# Design review: a nanobody against an Aeromonas DUF2314 protein

Target, a DUF2314 domain-containing protein from Aeromonas (possibly one domain of it): MKPYKLTNAEEKAAAFPNTFKLPDAEARASLGPGIYAKLGFEPCIENCPTERMWVLVLNRLEGQPYLYEGILKNDPEFFPPEMLSCYDVVHFSPEHILDILRP

Starting binder, a 124-residue nanobody: EVQLVESGGGVVQPGGSLRLSCAASGFTLSGRAIYWYRQAAGIERELIASIFKDDKKYYVDSVKGRFTISRDNSENTMYLQMNSLRAEDTGLYYCTADKGLKLGEFFGDADYYWGQGTLVTVSS

Predicted structure:
């Protein structure tokens, strides 16, 4: 039922090492509240491109399939608002992180 | 001129309470996401509490049940009520608000209005 899939940045970096550069695995695994993570949002809509957007980390999760809970801080260009909007909750893990911004 | 000005910091014993205030001028807090960050010495700033545009509140686990974020639109002021204070709550407390800038631009400190911080010291 998700309107999108998150890009697996680790798989892309492994498959295309000359194209993708990621933050260190340790950095991606040690985010805390108030740090931003850049994620790739792949729409489940035909012919829509992946959008790379920033997520504000709110919590680390315990015992969950995802390590992080955050909120989307960009307005999507290619998603209808009912599918994905700024401030929607996003769950993700270190393998999804394309970049990190520390405010 | 746009400003956020924090007040209400001070020295308090463990178990005590403080109420931080943050007055906004030059823009309206109503309808914006608002946040409190704190920074202990030698550590990066961390988000501790927020109110989003839909009025949903979030707190980090270390302050849940002890801190309450709020705003008063008639005073254009946000607050952080801090109860059951602990030594690890010591730090510089910053209020922030979203500027309302959007799209896929690089974001960081430039996407927020920031206060200058108010110091909270919890010591026996």
């Amino acid at each position: 039922m998700k309107p999108y899939k998150l890009t697996n940045a680790e798989e892309k970096a492994a498959a295309f090492p000359n194209t993708f550069k990621l933050p260190d695995a340790e950095a991606r695994a040690s985010l805390g509240p108030g740090i931003y993570a850049k994620l790739g949002f792949e729409p489940c809509i035909e012919n829509c491109p992946t959008e790379r957007m920033w997520v504000l980390v709110l919590n680390r999760l315990e015992g969950q399939p995802y390590l992080y809970e955050g909120i989307l801080k960009n307005d999507p260009e290619f998603f209808p608002p009912e599918m994905l909007s700024c401030y929607d909750v996003v769950h993700f893990s270190p393998e999804h992180i394309l970049d990190i911004l520390r405010p | 001129e746009v400003q956020l000005v924090e007040s209400g910091g001070g020295v308090v014993q463990p178990g005590g309470s403080l109420r931080l205030s943050c007055a906004a001028s030059g823009f309206t807090l109503s309808g914006r996401a608002i946040y409190w960050y704190r920074q202990a010495a030698g550590i990066e700033r961390e988000l501790i509490a927020s109110i989003f545009k839909d009025d949903k509140k979030y707190y980090v686990d270390s302050v849940k049940g002890r801190f309450t974020i709020s705003r008063d639109n008639s005073e254009n002021t946000m607050y952080l009520q801090m109860n059951s204070l602990r030594a690890e709550d010591t730090g510089l407390y910053y209020c922030t608000a979203d500027k309302g800038l959007k799209l896929g631009e690089f974001f960081g400190d430039a996407d927020y209005y920031w206060g200058q911080g108010t110091l909270v010291t919890v010591s026996s």

The site lay across the target's strands and neighbouring loops. On the target, L56, L58, I71, Y87 and V89 formed a largely hydrophobic patch, with P33 and N59 at its margin, while K73, N74 and D75 formed a polar stretch near the aromatic Y36 and W54. Numbering is sequential along each chain and follows no antibody scheme.

None of these nanobodies was made or assayed, and all structures and binding effects are computed predictions.

## CDR3 and the polar stretch

The binder mutation L103G was predicted to destabilize the complex. L103 had made a backbone hydrogen bond to target N74, and the mutant could not be placed reliably on the target. Glycine can make the same backbone bond, so the cost may have come from a more flexible CDR3.

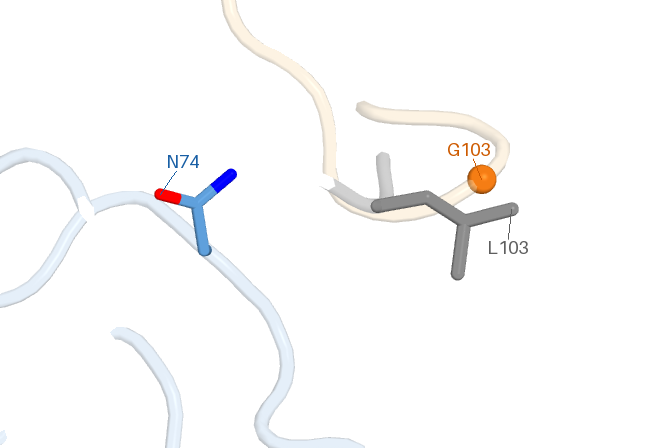
L103G beside target N74, with the old side chain in gray, the new residue in orange and target residues in blue. Here and below, any dashes link polar atoms that lie close in one sampled model; a bond that most other predictions lack is treated as absent in the text.

D98M, also in CDR3, was expected to hurt badly. The aspartate had formed a salt bridge with target K73 and a hydrogen bond to target Y87. Methionine has no charge and is a poor hydrogen-bond partner, which probably explains why no convincing pose emerged. The starting design remained the running best.

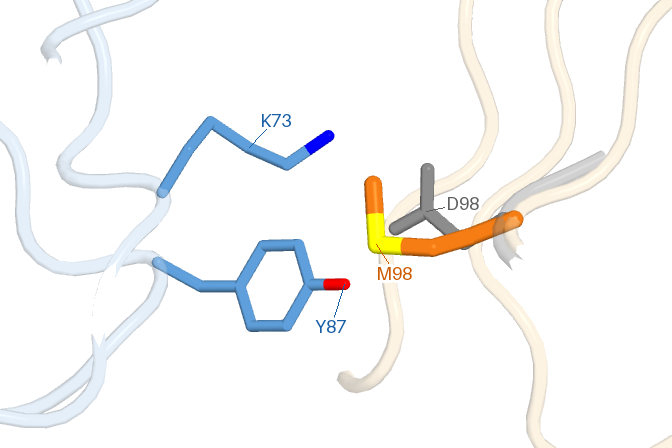
D98M with target K73 and Y87, the mutant laid onto the earlier pose.

## CDR2 and the hydrophobic patch

F52I in CDR2 was predicted to stabilize the complex and became the running best. The phenylalanine had rested against target L58, I71 and Y87, and isoleucine kept L58 and I71 as the nanobody shifted. Binder K53 and K56 gained salt bridges with target D88 and E69, respectively, and binder Y58 gained a hydrogen bond to that same E69.

In exchange, the framework lost Y37's contact with target G34, E44's salt bridge with target R102 and L47's backbone hydrogen bond with target P33. The smaller side chain may have let CDR2 settle more favorably while still covering the patch.

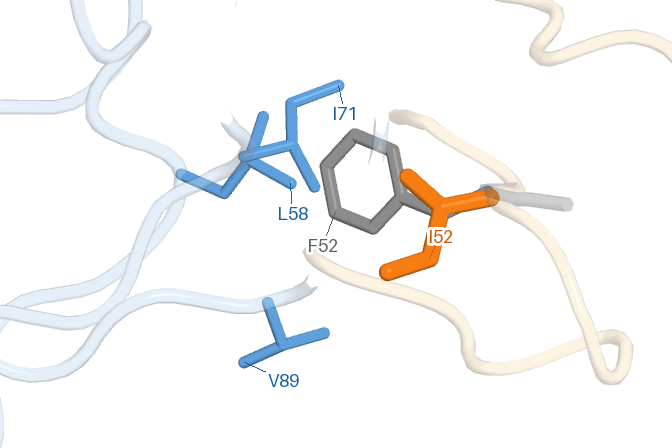
F52I with target L58, I71 and V89, the old binder laid onto the new pose.

Y58L, added next in CDR2, was expected to help greatly and was carried forward. The tyrosine had contacted target L58, N59 and E69, hydrogen-bonding to E69, whereas leucine lay against target L58 and I71. The pose moved again, restoring the binder's E44 salt bridge and L47 backbone bond and bringing binder A33 against target Y87.

Binder L47 lost contact with target G34, binder I52 left target L58, and the salt bridge from binder K56 broke. A compact aliphatic side chain apparently suited this nonpolar surface well enough to outweigh those losses.

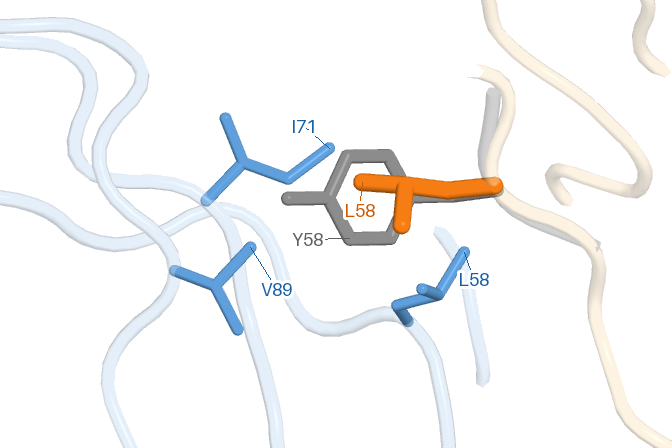
Binder Y58L with target L58, I71 and V89, the old binder laid onto the new pose.

## The loops around target K73 and W54

D98T was predicted to destabilize the complex severely. No dependable pose was found once the aspartate's bonds to target K73 and Y87 were removed. Threonine can hydrogen-bond but cannot form a salt bridge, which suggests that polarity alone was not enough here.

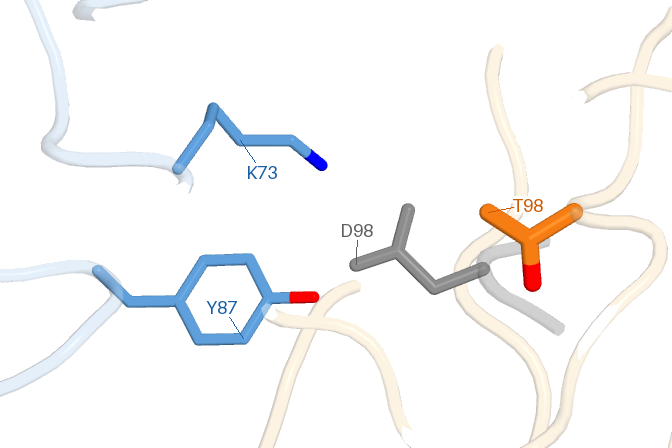
D98T with target K73 and Y87.

E105N in CDR3 left predicted binding essentially unchanged and was not kept. The glutamate had only grazed target W54 and N74, and asparagine made no lasting contact, so there was probably little to lose.

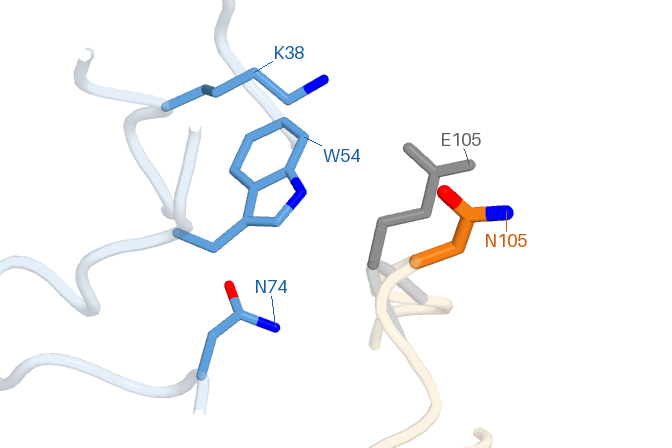
E105N near target K38, W54 and N74.

At the same position, E105V was expected neither to help nor to hurt, and the running best stood. Valine also failed to engage the target steadily. With acidic, neutral polar and hydrophobic residues faring alike, binder position 105 appeared peripheral.

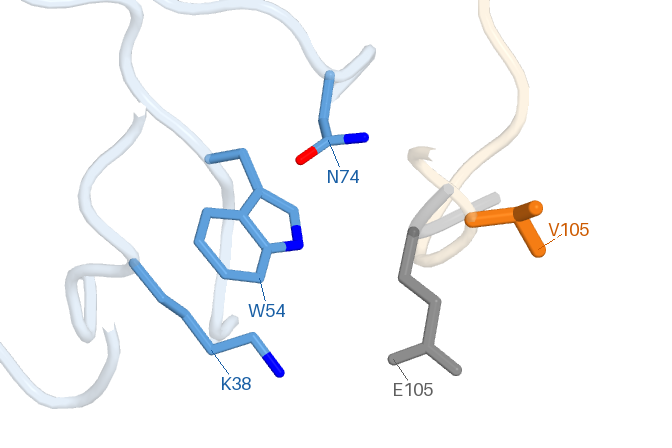
E105V near target K38, W54 and N74.

A mutant combining L58E, L101M and L103D in the binder was expected to hurt substantially. Binder L58 had covered target L58 and I71, binder L103 had by now come to lie against target D75, and binder L101 had no stable partner. The mutant gave no trustworthy pose. One carboxylate on a hydrophobic patch and another beside an aspartate were both plausible liabilities, but the three mutations could not be judged separately.

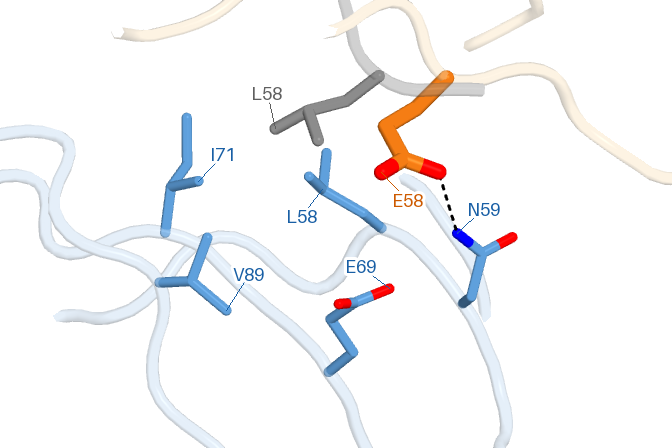
Binder L58E with target L58, N59, E69, I71 and V89.

With D98F, the prediction was a strongly destabilized complex. The aromatic ring could replace neither the salt bridge with target K73 nor the hydrogen bond to target Y87, and the nanobody's placement became uncertain. Hydrophobic bulk seemed no substitute for the carboxylate.

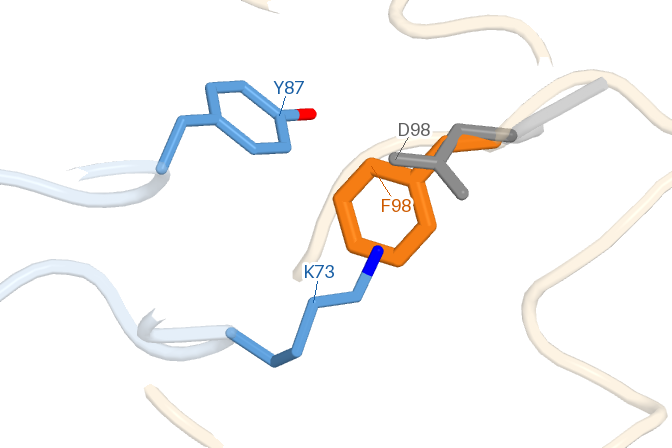
D98F with target K73 and Y87.

Y35F in CDR1 was expected to hurt a great deal. The tyrosine had leaned on target L56 and hydrogen-bonded to target K73, while phenylalanine lay against target I71 and Y87 instead. The binder also lost L47's backbone bond with target P33, L58's contact with target I71 and D61's contact with target N59. Only a hydroxyl had been removed, so its bond to the lysine probably helped to align the wider interface.

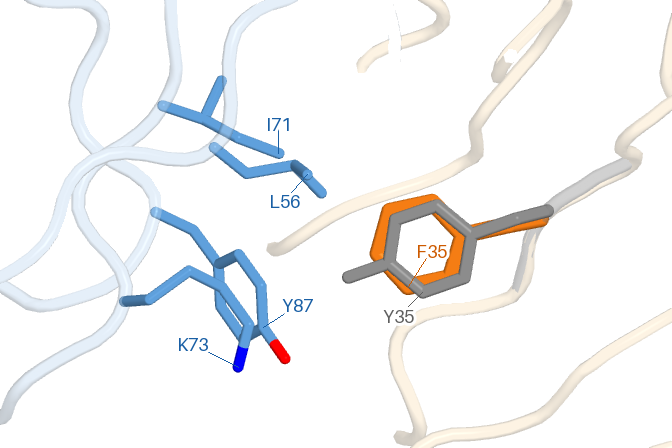
Y35F with target L56, I71, K73 and Y87.

F107E in CDR3 made no appreciable difference to predicted stability and was not adopted. F107 had contacted target W54 and N74 in the starting design, but in the running best it merely brushed target L101, as did the glutamate. Binder D109 gained a hydrogen bond to target Y36 while binder L47 lost its backbone bond with target P33, changes that may have offset each other.

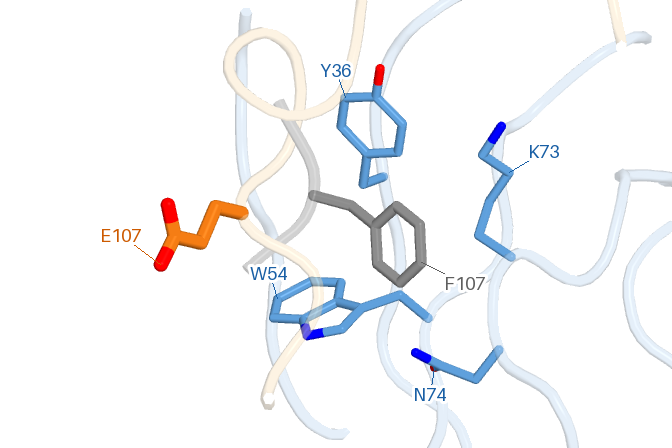
F107E near target Y36, W54, K73 and N74.

## CDR3 near target Y36 and D75, and the flanks of CDR2

Together, D98Y, L103A and Y112Q were predicted to destabilize the complex markedly. They replaced the aspartate bonded to target K73 and Y87, the leucine against target D75, and a tyrosine hydrogen-bonded to target Y36 and K73. No reliable pose remained. The earlier single mutants made the loss of D98 a likely cause, though this mutant isolated none of its changes.

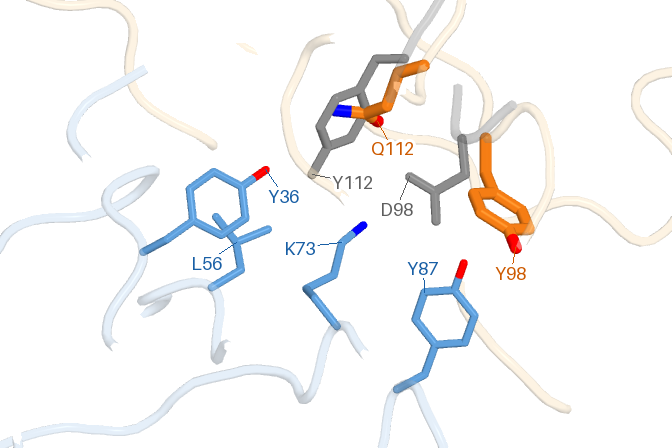
D98Y and Y112Q with target Y36, L56, K73 and Y87.

Together, K56R, K102R and Y112Q were predicted to stabilize the complex, and all three entered the running best. Binder position 56 only skimmed target V89, before and after. Binder R102 formed a salt bridge with target D75, where the lysine had been making only faint contact with target N74 and D75.

Binder Q112 stayed in marginal contact with target Y36 and K73 without the tyrosine's hydrogen bonds, and binder D109 gained a hydrogen bond to target Y36. Either the new salt bridge or this rearrangement could have contributed.

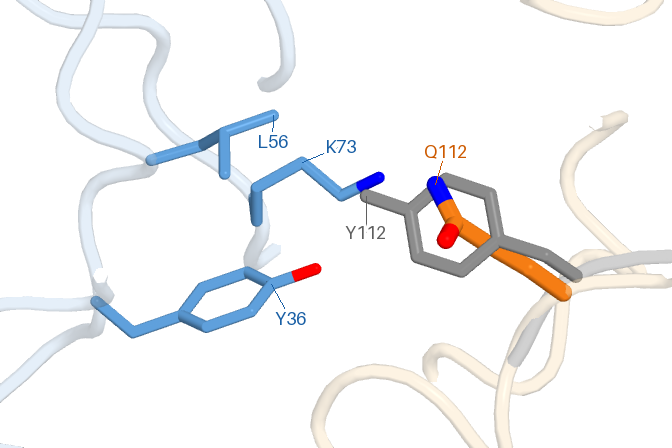
Y112Q with target Y36, L56 and K73.

The reversion R56K was predicted to be neutral, so the arginine stayed. Both side chains scarcely reached target V89, suggesting that K56R had added little to the preceding gain.

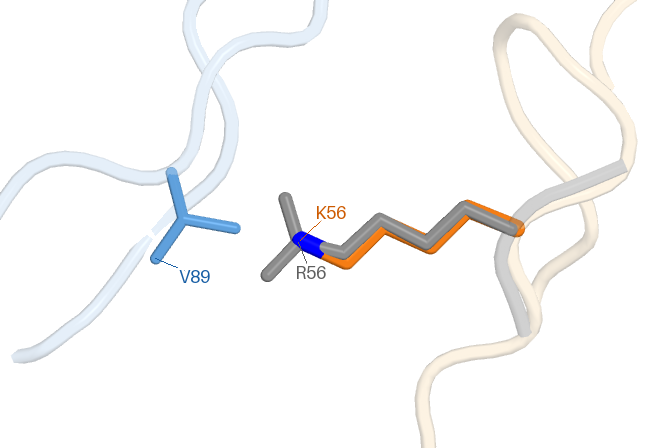
R56K near target V89.

Binder R102P was expected to leave binding about the same and was not carried forward. Proline gave up the salt bridge with target D75 and found no steady contact in its place, so that bridge appeared dispensable. This pointed indirectly to Y112Q as the source of the earlier gain, although that mutation was never examined alone.

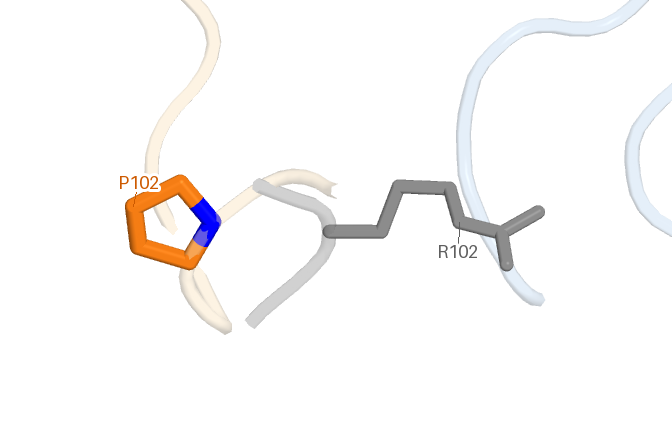
Binder R102P, the old binder laid onto the new pose, with no target residue close enough to be drawn.

Combining S50V, D98W and R102F in the binder was expected to hurt heavily. S50 had lightly touched target I71, and valine made no persistent contact. W98 traded the bonds to target K73 and Y87 for packing against target Y36 and L101 and a hydrogen bond to that Y36. F102 exchanged the bridge with target D75 for packing against target Y36 and W54 and a backbone hydrogen bond to target N74.

In the shifted pose, binder Y37 met target G34 and P103 and hydrogen-bonded to the G34 backbone. However, binder L47 and L58 both left target L58, and binder I52 left target I71. The new contacts apparently could not make up for losing the aspartate and much of the hydrophobic packing, though each mutation's share was unresolved.

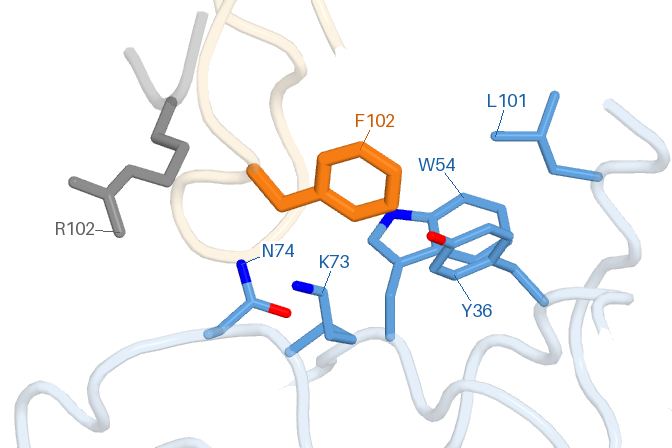
Binder R102F with target Y36, W54, K73, N74 and L101, the old binder laid onto the new pose.

## The interface as a whole

The best design overall carried F52I, K56R, Y58L, K102R and Y112Q. It was predicted to form a far more stable complex than the starting nanobody, and its interface was modelled with confidence.

Its sequence: EVQLVESGGGVVQPGGSLRLSCAASGFTLSGRAIYWYRQAAGIERELIASIIKDDRKLYVDSVKGRFTISRDNSENTMYLQMNSLRAEDTGLYYCTADKGLRLGEFFGDADQYWGQGTLVTVSS

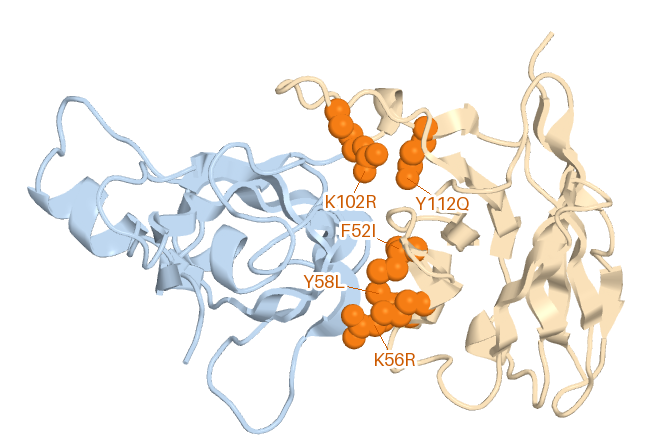
The whole final complex, with the target in pale blue, the binder in pale orange and side chains that differ from the start as orange spheres.

The predictions favored specific polar partners for target K73: an aspartate at binder position 98, which also bonded to target Y87, and a tyrosine at binder position 35. On the hydrophobic patch they preferred medium-sized aliphatic residues to the original aromatics, with isoleucine at binder position 52 and especially leucine at 58.

Around this core, binder L47 and V60 covered target P33 and L58, and binder E44 paired with target R102. Binder F106 lay against target Y36, W54, K73 and L101, and binder D109 bonded to target Y36. These supporting positions were never varied, so their side-chain needs remain unknown. Glutamine at binder position 112 was favored as part of a combination, while 56, 102, 105 and 107 tolerated the single mutations tried.

The predictions argued against replacing the binder's D98, removing the hydroxyl of its Y35 or putting glycine at its position 103. Less certainly, they also disfavored acidic residues at binder positions 58 and 103.